# A nanobody against KhpA, replacement by replacement

The surface this binder covers combines helices, strands and nearby loops, with basic side chains set among hydrophobic ones. It belongs to KhpA, an RNA-binding protein from Candidatus Levybacteria, and the sequence shown may be one domain of it.

Target sequence: MKDKLVTLVKSIVEQEDKVEVEESSEGGVVNLTIKVDPEEIGKVIGKGGKVIKSLRNVMKIAAMKQNIKVFVNLAENPQ

Starting nanobody: EVQLQESGGGLVQAGGSLRLSCAASGSTFRYLDQGWYRQAPGKQREVVAVILDGGSTNYVDSVKGRFTISRDNAKNTVYLQMNSLKPEDTAVYYCNVEYAGIGQTEEWGKGTLVTVSS

Numbering runs sequentially along each chain and follows no antibody scheme. Every structure and verdict on binding here comes from computation, and none from experiment.

Each round is compared with the working design, the best so far. At first this is the starting nanobody, which has no reliable modelled position on the target.

## Round 1: Leu52Pro

What happens when the binder's CDR2 loop takes Leu52Pro?

Result: The replacement is predicted to be damaging and is dropped. Proline restricts the backbone, but neither version docks reliably, so contacts cannot explain the outcome.

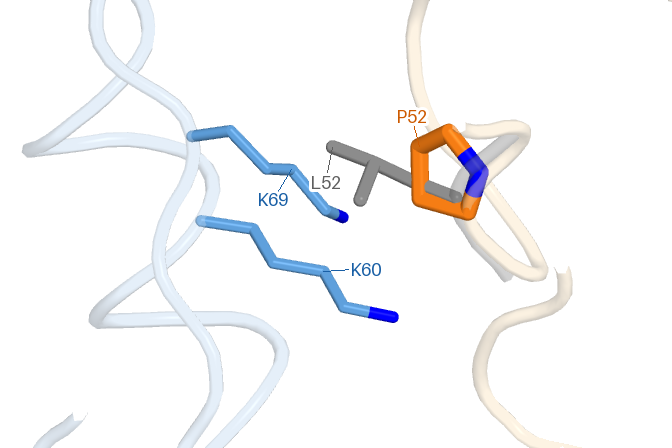
Leu52Pro near target Lys60 and Lys69, with the old binder laid onto the new pose; the old side chain is gray, the new one orange and target residues blue. Here and below, any dashes link polar atoms that lie close in one sampled model; the text counts only contacts that most of the models share.

## Round 2: Asn58Ser + Glu98Ile

How does the binder fare with Asn58Ser + Glu98Ile, in CDR2 and CDR3?

Result: The pair is predicted to be damaging, so the start stays. One side chain shrinks and another loses its charge, but there is no dependable pose, and neither change can be singled out.

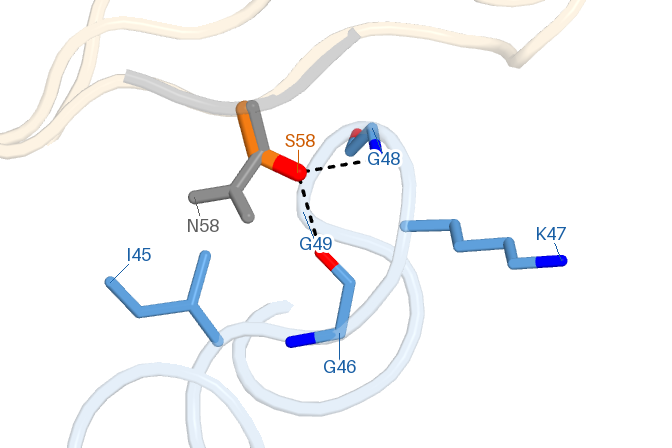
Asn58Ser beside target Ile45 through Gly49, with the old binder overlaid on the new pose.

## Round 3: Asp33Tyr + Gln104Val

What comes of Asp33Tyr + Gln104Val, in CDR1 and CDR3?

Result: Together they are predicted to be damaging and are discarded. Both sites become more hydrophobic, while the binder's placement remains too uncertain to suggest a cause.

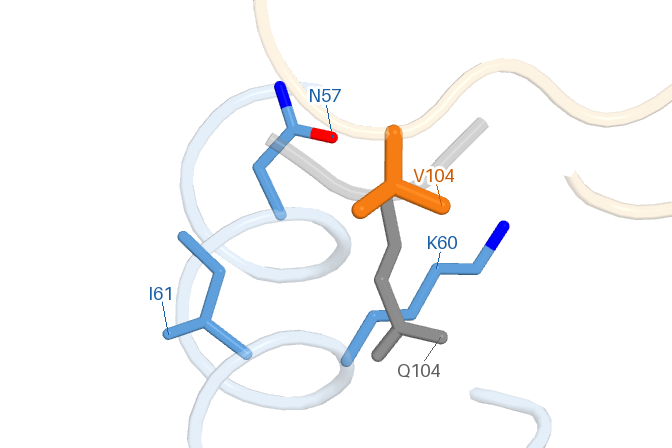
Gln104Val near target Asn57, Lys60 and Ile61, with the old binder overlaid on the new pose.

## Round 4: Asn58Asp

What does Asn58Asp do in CDR2?

Result: It is predicted to be damaging and is not kept. Aspartate adds a negative charge at nearly the same size, and no trustworthy interface emerges to interpret.

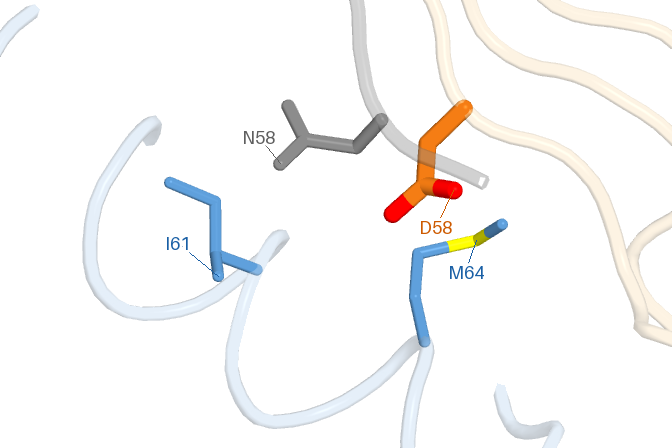
Asn58Asp with target Ile61 and Met64.

## Round 5: Asp33Ile + Thr105Ile

How do CDR1 and CDR3 respond to Asp33Ile + Thr105Ile?

Result: This combination is predicted to be damaging and is set aside. Two polar side chains give way to branched hydrocarbons, but the docking stays unresolved and the reason unknown.

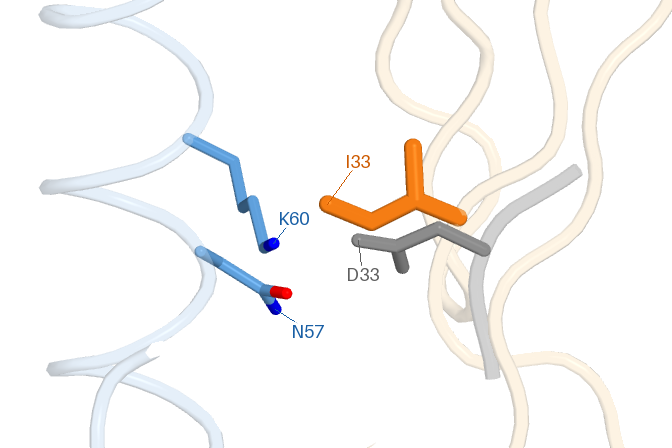
Asp33Ile with target Asn57 and Lys60.

## Round 6: Leu52Ile + Tyr59Lys

What follows from Leu52Ile + Tyr59Lys, both in CDR2?

Result: The predicted effect is damaging, and the start remains. One replacement moves a side-chain branch and the other trades a ring for a positive charge, with no reliable contacts to judge either by.

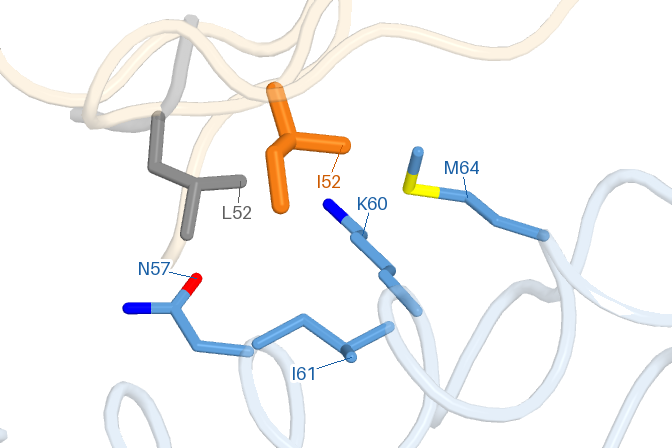
Leu52Ile among target Asn57, Lys60, Ile61 and Met64.

## Round 7: Asp33Asn + Asp53Ile

What if CDR1 and CDR2 take Asp33Asn + Asp53Ile?

Result: The pair is predicted to be damaging and is dropped. Removing two acids may suit a basic surface poorly, though without a settled pose this is conjecture.

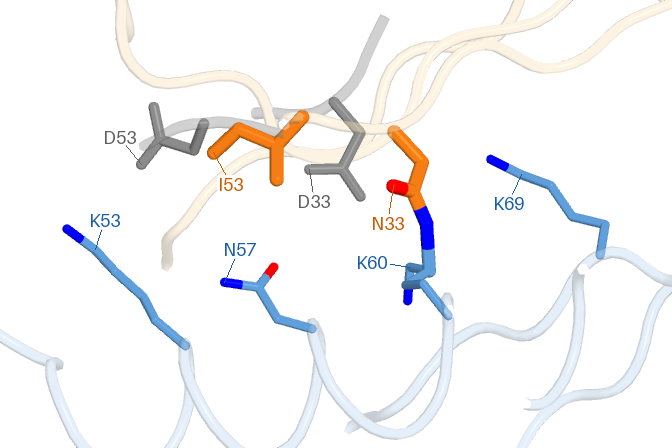
Asp33Asn + Asp53Ile with target Lys53, Asn57, Lys60 and Lys69.

## Round 8: Asn96Leu

What is the effect of Asn96Leu, at the base of CDR3?

Result: Leucine is predicted to be damaging, so asparagine stays. The replacement removes a hydrogen-bonding amide, but neither version is placed firmly enough to identify a lost partner.

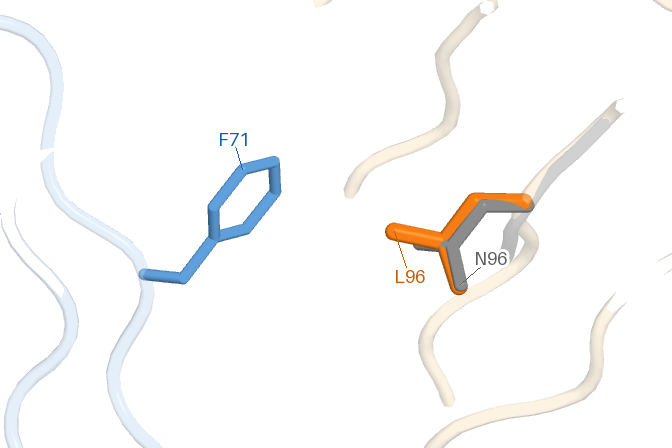
Asn96Leu near target Phe71, with the old binder overlaid on the new pose.

## Round 9: Thr105Tyr

How does CDR3 take Thr105Tyr?

Result: It is predicted to be tolerated, leaving the design about level, and threonine is retained. The much larger side chain brings no dependable pose either.

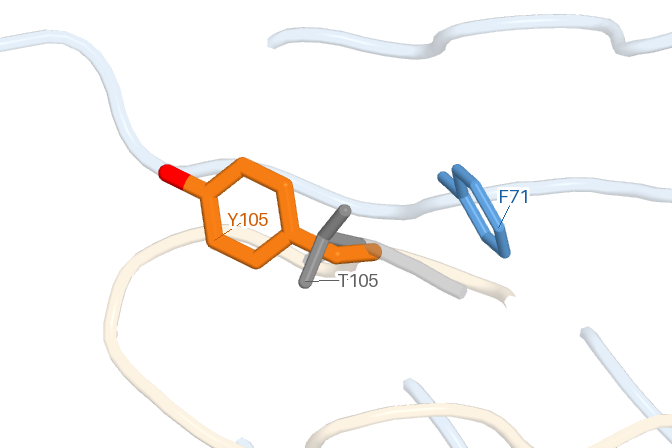
Thr105Tyr with target Phe71.

## Round 10: Asn58Glu

What happens with Asn58Glu in CDR2?

Result: The replacement is predicted to be advantageous and enters the working design. The binder now has a credible pose, in which its Glu58 rests against the helical target residues Ile61 and Met64.

Charge alone is an unlikely explanation, since these partners are hydrophobic and aspartate is predicted to be damaging here. Glutamate is longer than asparagine, aspartate or serine, so its extra methylene may supply packing while the carboxylate stays near water.

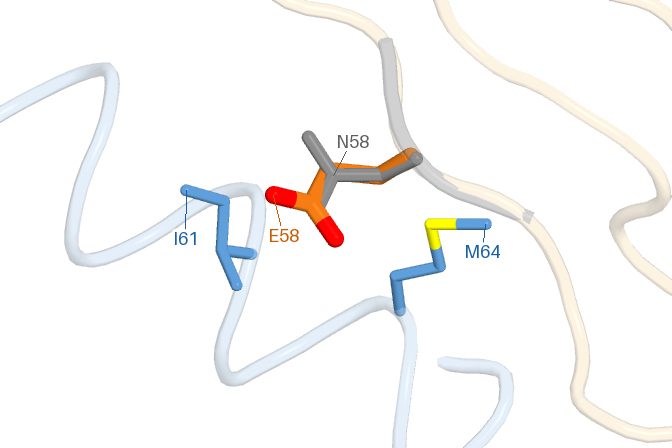
Asn58Glu with target Ile61 and Met64.

## Round 11: Gln34Ala + Ile102Arg

What comes of Gln34Ala + Ile102Arg, in CDR1 and CDR3?

Result: The two are predicted to be advantageous, and both carry forward. Binder Ile102 has no consistent target contact, whereas Arg102 lies against target Glu76, forms a salt bridge with it, and hydrogen-bonds through its backbone to target Arg56. Binder Asp33 also gains a salt bridge to target Lys53, and the backbone of binder Gly101 bonds to Arg56.

Arginine's reach and charge plausibly suit the acidic Glu76. Binder position 34 makes no lasting contact in either form, but it could act indirectly, so the credit stays with the pair.

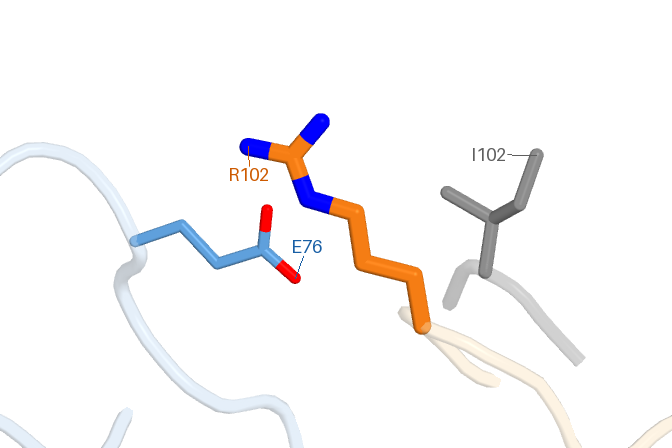
Ile102Arg with target Glu76.

## Round 12: Asn96Asp + Gly101Tyr

How does CDR3 fare with Asn96Asp + Gly101Tyr?

Result: This pair is predicted to be severely damaging and is discarded. In the working design, binder Asn96 hydrogen-bonds to target Lys69, and the Gly101 backbone to target Arg56. The variant can no longer be placed reliably.

An aspartate near a lysine looks attractive, but it might be poorly accommodated, or tyrosine might disturb a loop shape that glycine permits. The round cannot separate these possibilities.

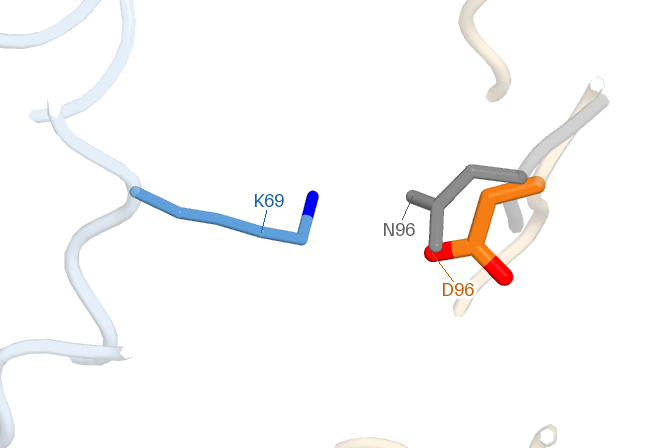
Asn96Asp near target Lys69, with the variant overlaid on the earlier design's pose.

## Round 13: Gly103Thr

What does Gly103Thr do in CDR3?

Result: Threonine is predicted to be advantageous and is kept. Binder Gly103 only grazes target Arg56 and Asn73, while Thr103 settles against Asn73. Binder Arg102 gains a hydrogen bond to the backbone of target Ala75, and binder Gln104 gains one to Arg56.

In exchange, Arg102 gives up its backbone bond to Arg56 and both its packing and its salt bridge with target Glu76. A small branched side chain may seat the loop better along the target strand, enough to outweigh those losses.

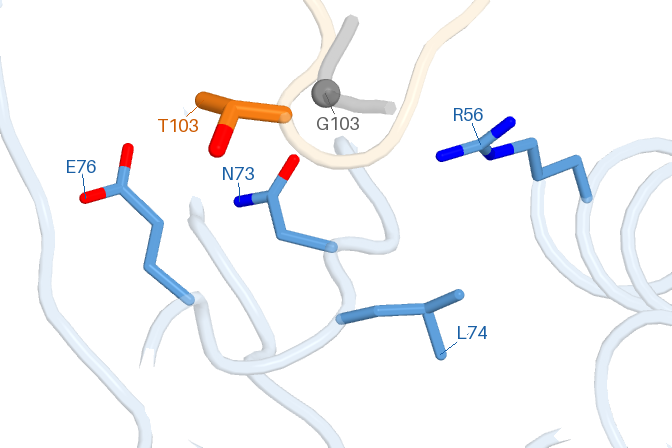
Gly103Thr with target Arg56, Asn73, Leu74 and Glu76.

## Round 14: Tyr59Arg + Glu106Ile

What follows from Tyr59Arg + Glu106Ile, in CDR2 and CDR3?

Result: The predicted effect is strongly damaging, and the working design stands. Binder position 59 just brushes target Met64 either way. Binder Ile106 keeps the glutamate's packing against target Lys69 and Phe71 but cannot form its salt bridge with Lys69.

Lys69 also loses its hydrogen bond with binder Asn96 and its packing with binder Trp108. At target Arg56, the bond with binder Gln104 disappears as the Arg102 backbone bond returns. The thinner network around Lys69 is a likely cause, although the added positive charge at position 59 may contribute.

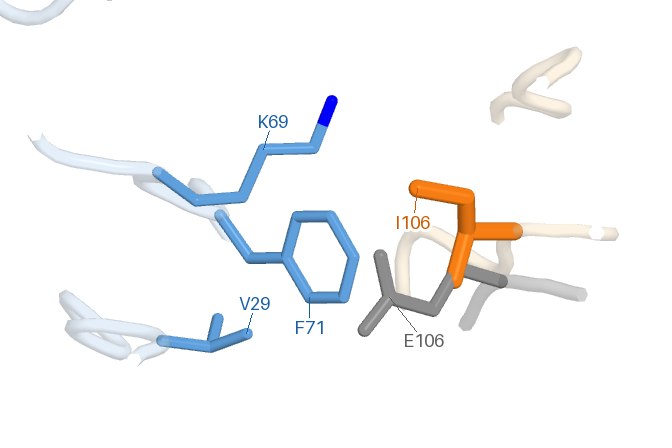
Glu106Ile with target Val29, Lys69 and Phe71.

## Round 15: Leu52Pro + Gly101Glu

What if CDR2 and CDR3 take Leu52Pro + Gly101Glu?

Result: Together they are predicted to be highly damaging, and neither is kept. Binder Leu52 lies against target Asn57 and Lys60, whereas proline scarcely reaches Asn57, and binder Val50 picks up contact with Lys60. Binder Glu101 preserves the backbone bond to target Arg56.

Lost leucine packing is a reasonable reading, and Leu52Pro alone is also unfavorable in round 1. However, both variants that replace Gly101 do far worse, so that change may share the blame.

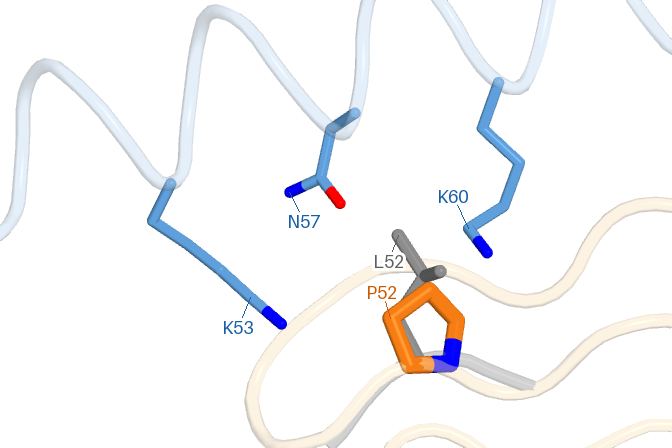
Leu52Pro with target Lys53, Asn57 and Lys60.

## Round 16: Gly54Asn + Ala100Ser

How do CDR2 and CDR3 respond to Gly54Asn + Ala100Ser?

Result: The combination is predicted to be advantageous and joins the working design. Binder Ala100 only skims target Arg56, while Ser100 sits against it. The binder's Arg102 regains its backbone bond to Arg56, and its Gln104 loses a hydrogen bond to that residue.

A small polar side chain may be a better neighbor for the arginine. Binder position 54 has no persistent target contact before or after, but an effect on loop shape cannot be excluded.

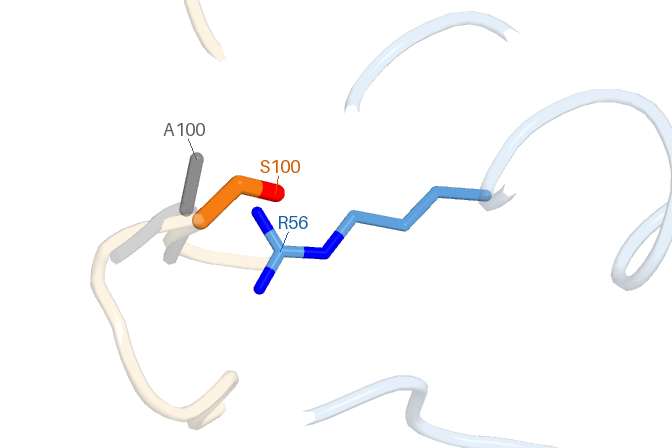
Ala100Ser with target Arg56.

## Round 17: Asp53Ser + Glu106Asp

What is the effect of Asp53Ser + Glu106Asp, in CDR2 and CDR3?

Result: The pair is predicted to be damaging and is dropped. Binder Asp53 forms a salt bridge with target Lys53, which serine hardly touches. Binder Asp106 retains both the packing against target Lys69 and Phe71 and the salt bridge with Lys69.

Elsewhere, binder Tyr37 loses its hydrogen bond to Lys69, binder Arg102 its main-chain bond with target Leu74, and binder Thr103 its packing against target Asn73. The missing charge at position 53 may matter, and the shorter acid at 106 may shift CDR3, but neither is tested alone.

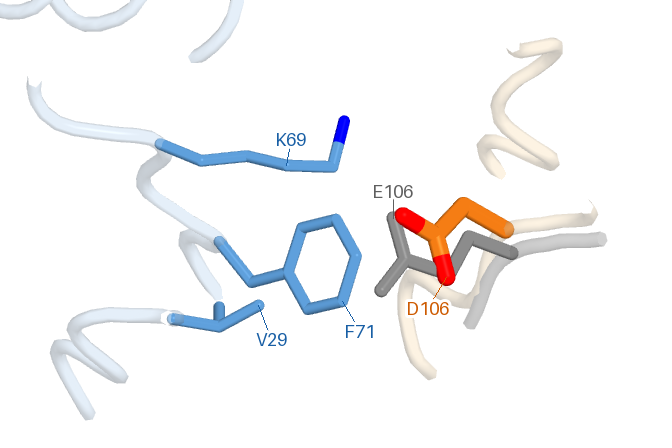
Glu106Asp with target Val29, Lys69 and Phe71.

## The final design

The best design is the one from round 16, carrying Gln34Ala + Gly54Asn + Asn58Glu + Ala100Ser + Ile102Arg + Gly103Thr. It is predicted to be far better than the start, and its interface is modelled with confidence.

Final sequence: EVQLQESGGGLVQAGGSLRLSCAASGSTFRYLDAGWYRQAPGKQREVVAVILDNGSTEYVDSVKGRFTISRDNAKNTVYLQMNSLKPEDTAVYYCNVEYSGRTQTEEWGKGTLVTVSS

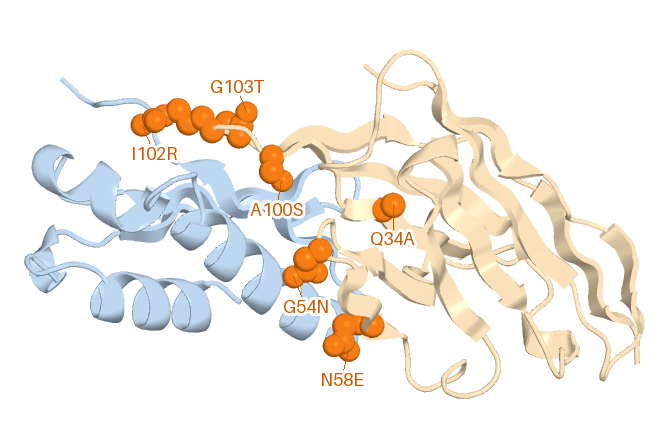
The whole final complex, with the target pale blue, the binder pale orange and side chains that differ from the start as orange spheres.

## What this target wants from a binder

The predictions favor acids facing the target's lysines. Binder Asp33 pairs with Lys53 and Lys60, Asp53 with Lys53, Glu98 with Lys60 and Lys69, and Glu106 with Lys69. Target Lys69 is further held by hydrogen bonds with binder Tyr37 and Asn96 and by packing with Trp108.

Along the helical surface, they favor side chains with enough hydrocarbon to pack. Binder Glu58 meets target Ile61 and Met64, binder Val47 and Val50 also cover Met64, and binder Leu52 rests on target Asn57 and Lys60.

In CDR3, they favor small residues at 100 and 101, beside target Arg56, and threonine at 103, against Asn73. Binder Arg102 and Gln104 hydrogen-bond to the target backbone, while Glu98, Gln104 and Glu106 cover target Phe71.

The predictions disfavor proline at binder position 52, aspartate at 58 and leucine at 96, each tested alone on the starting design. On the less direct evidence of paired replacements, they also argue against removing the lysine-facing acids, shortening Glu106 or putting a large side chain in place of Gly101.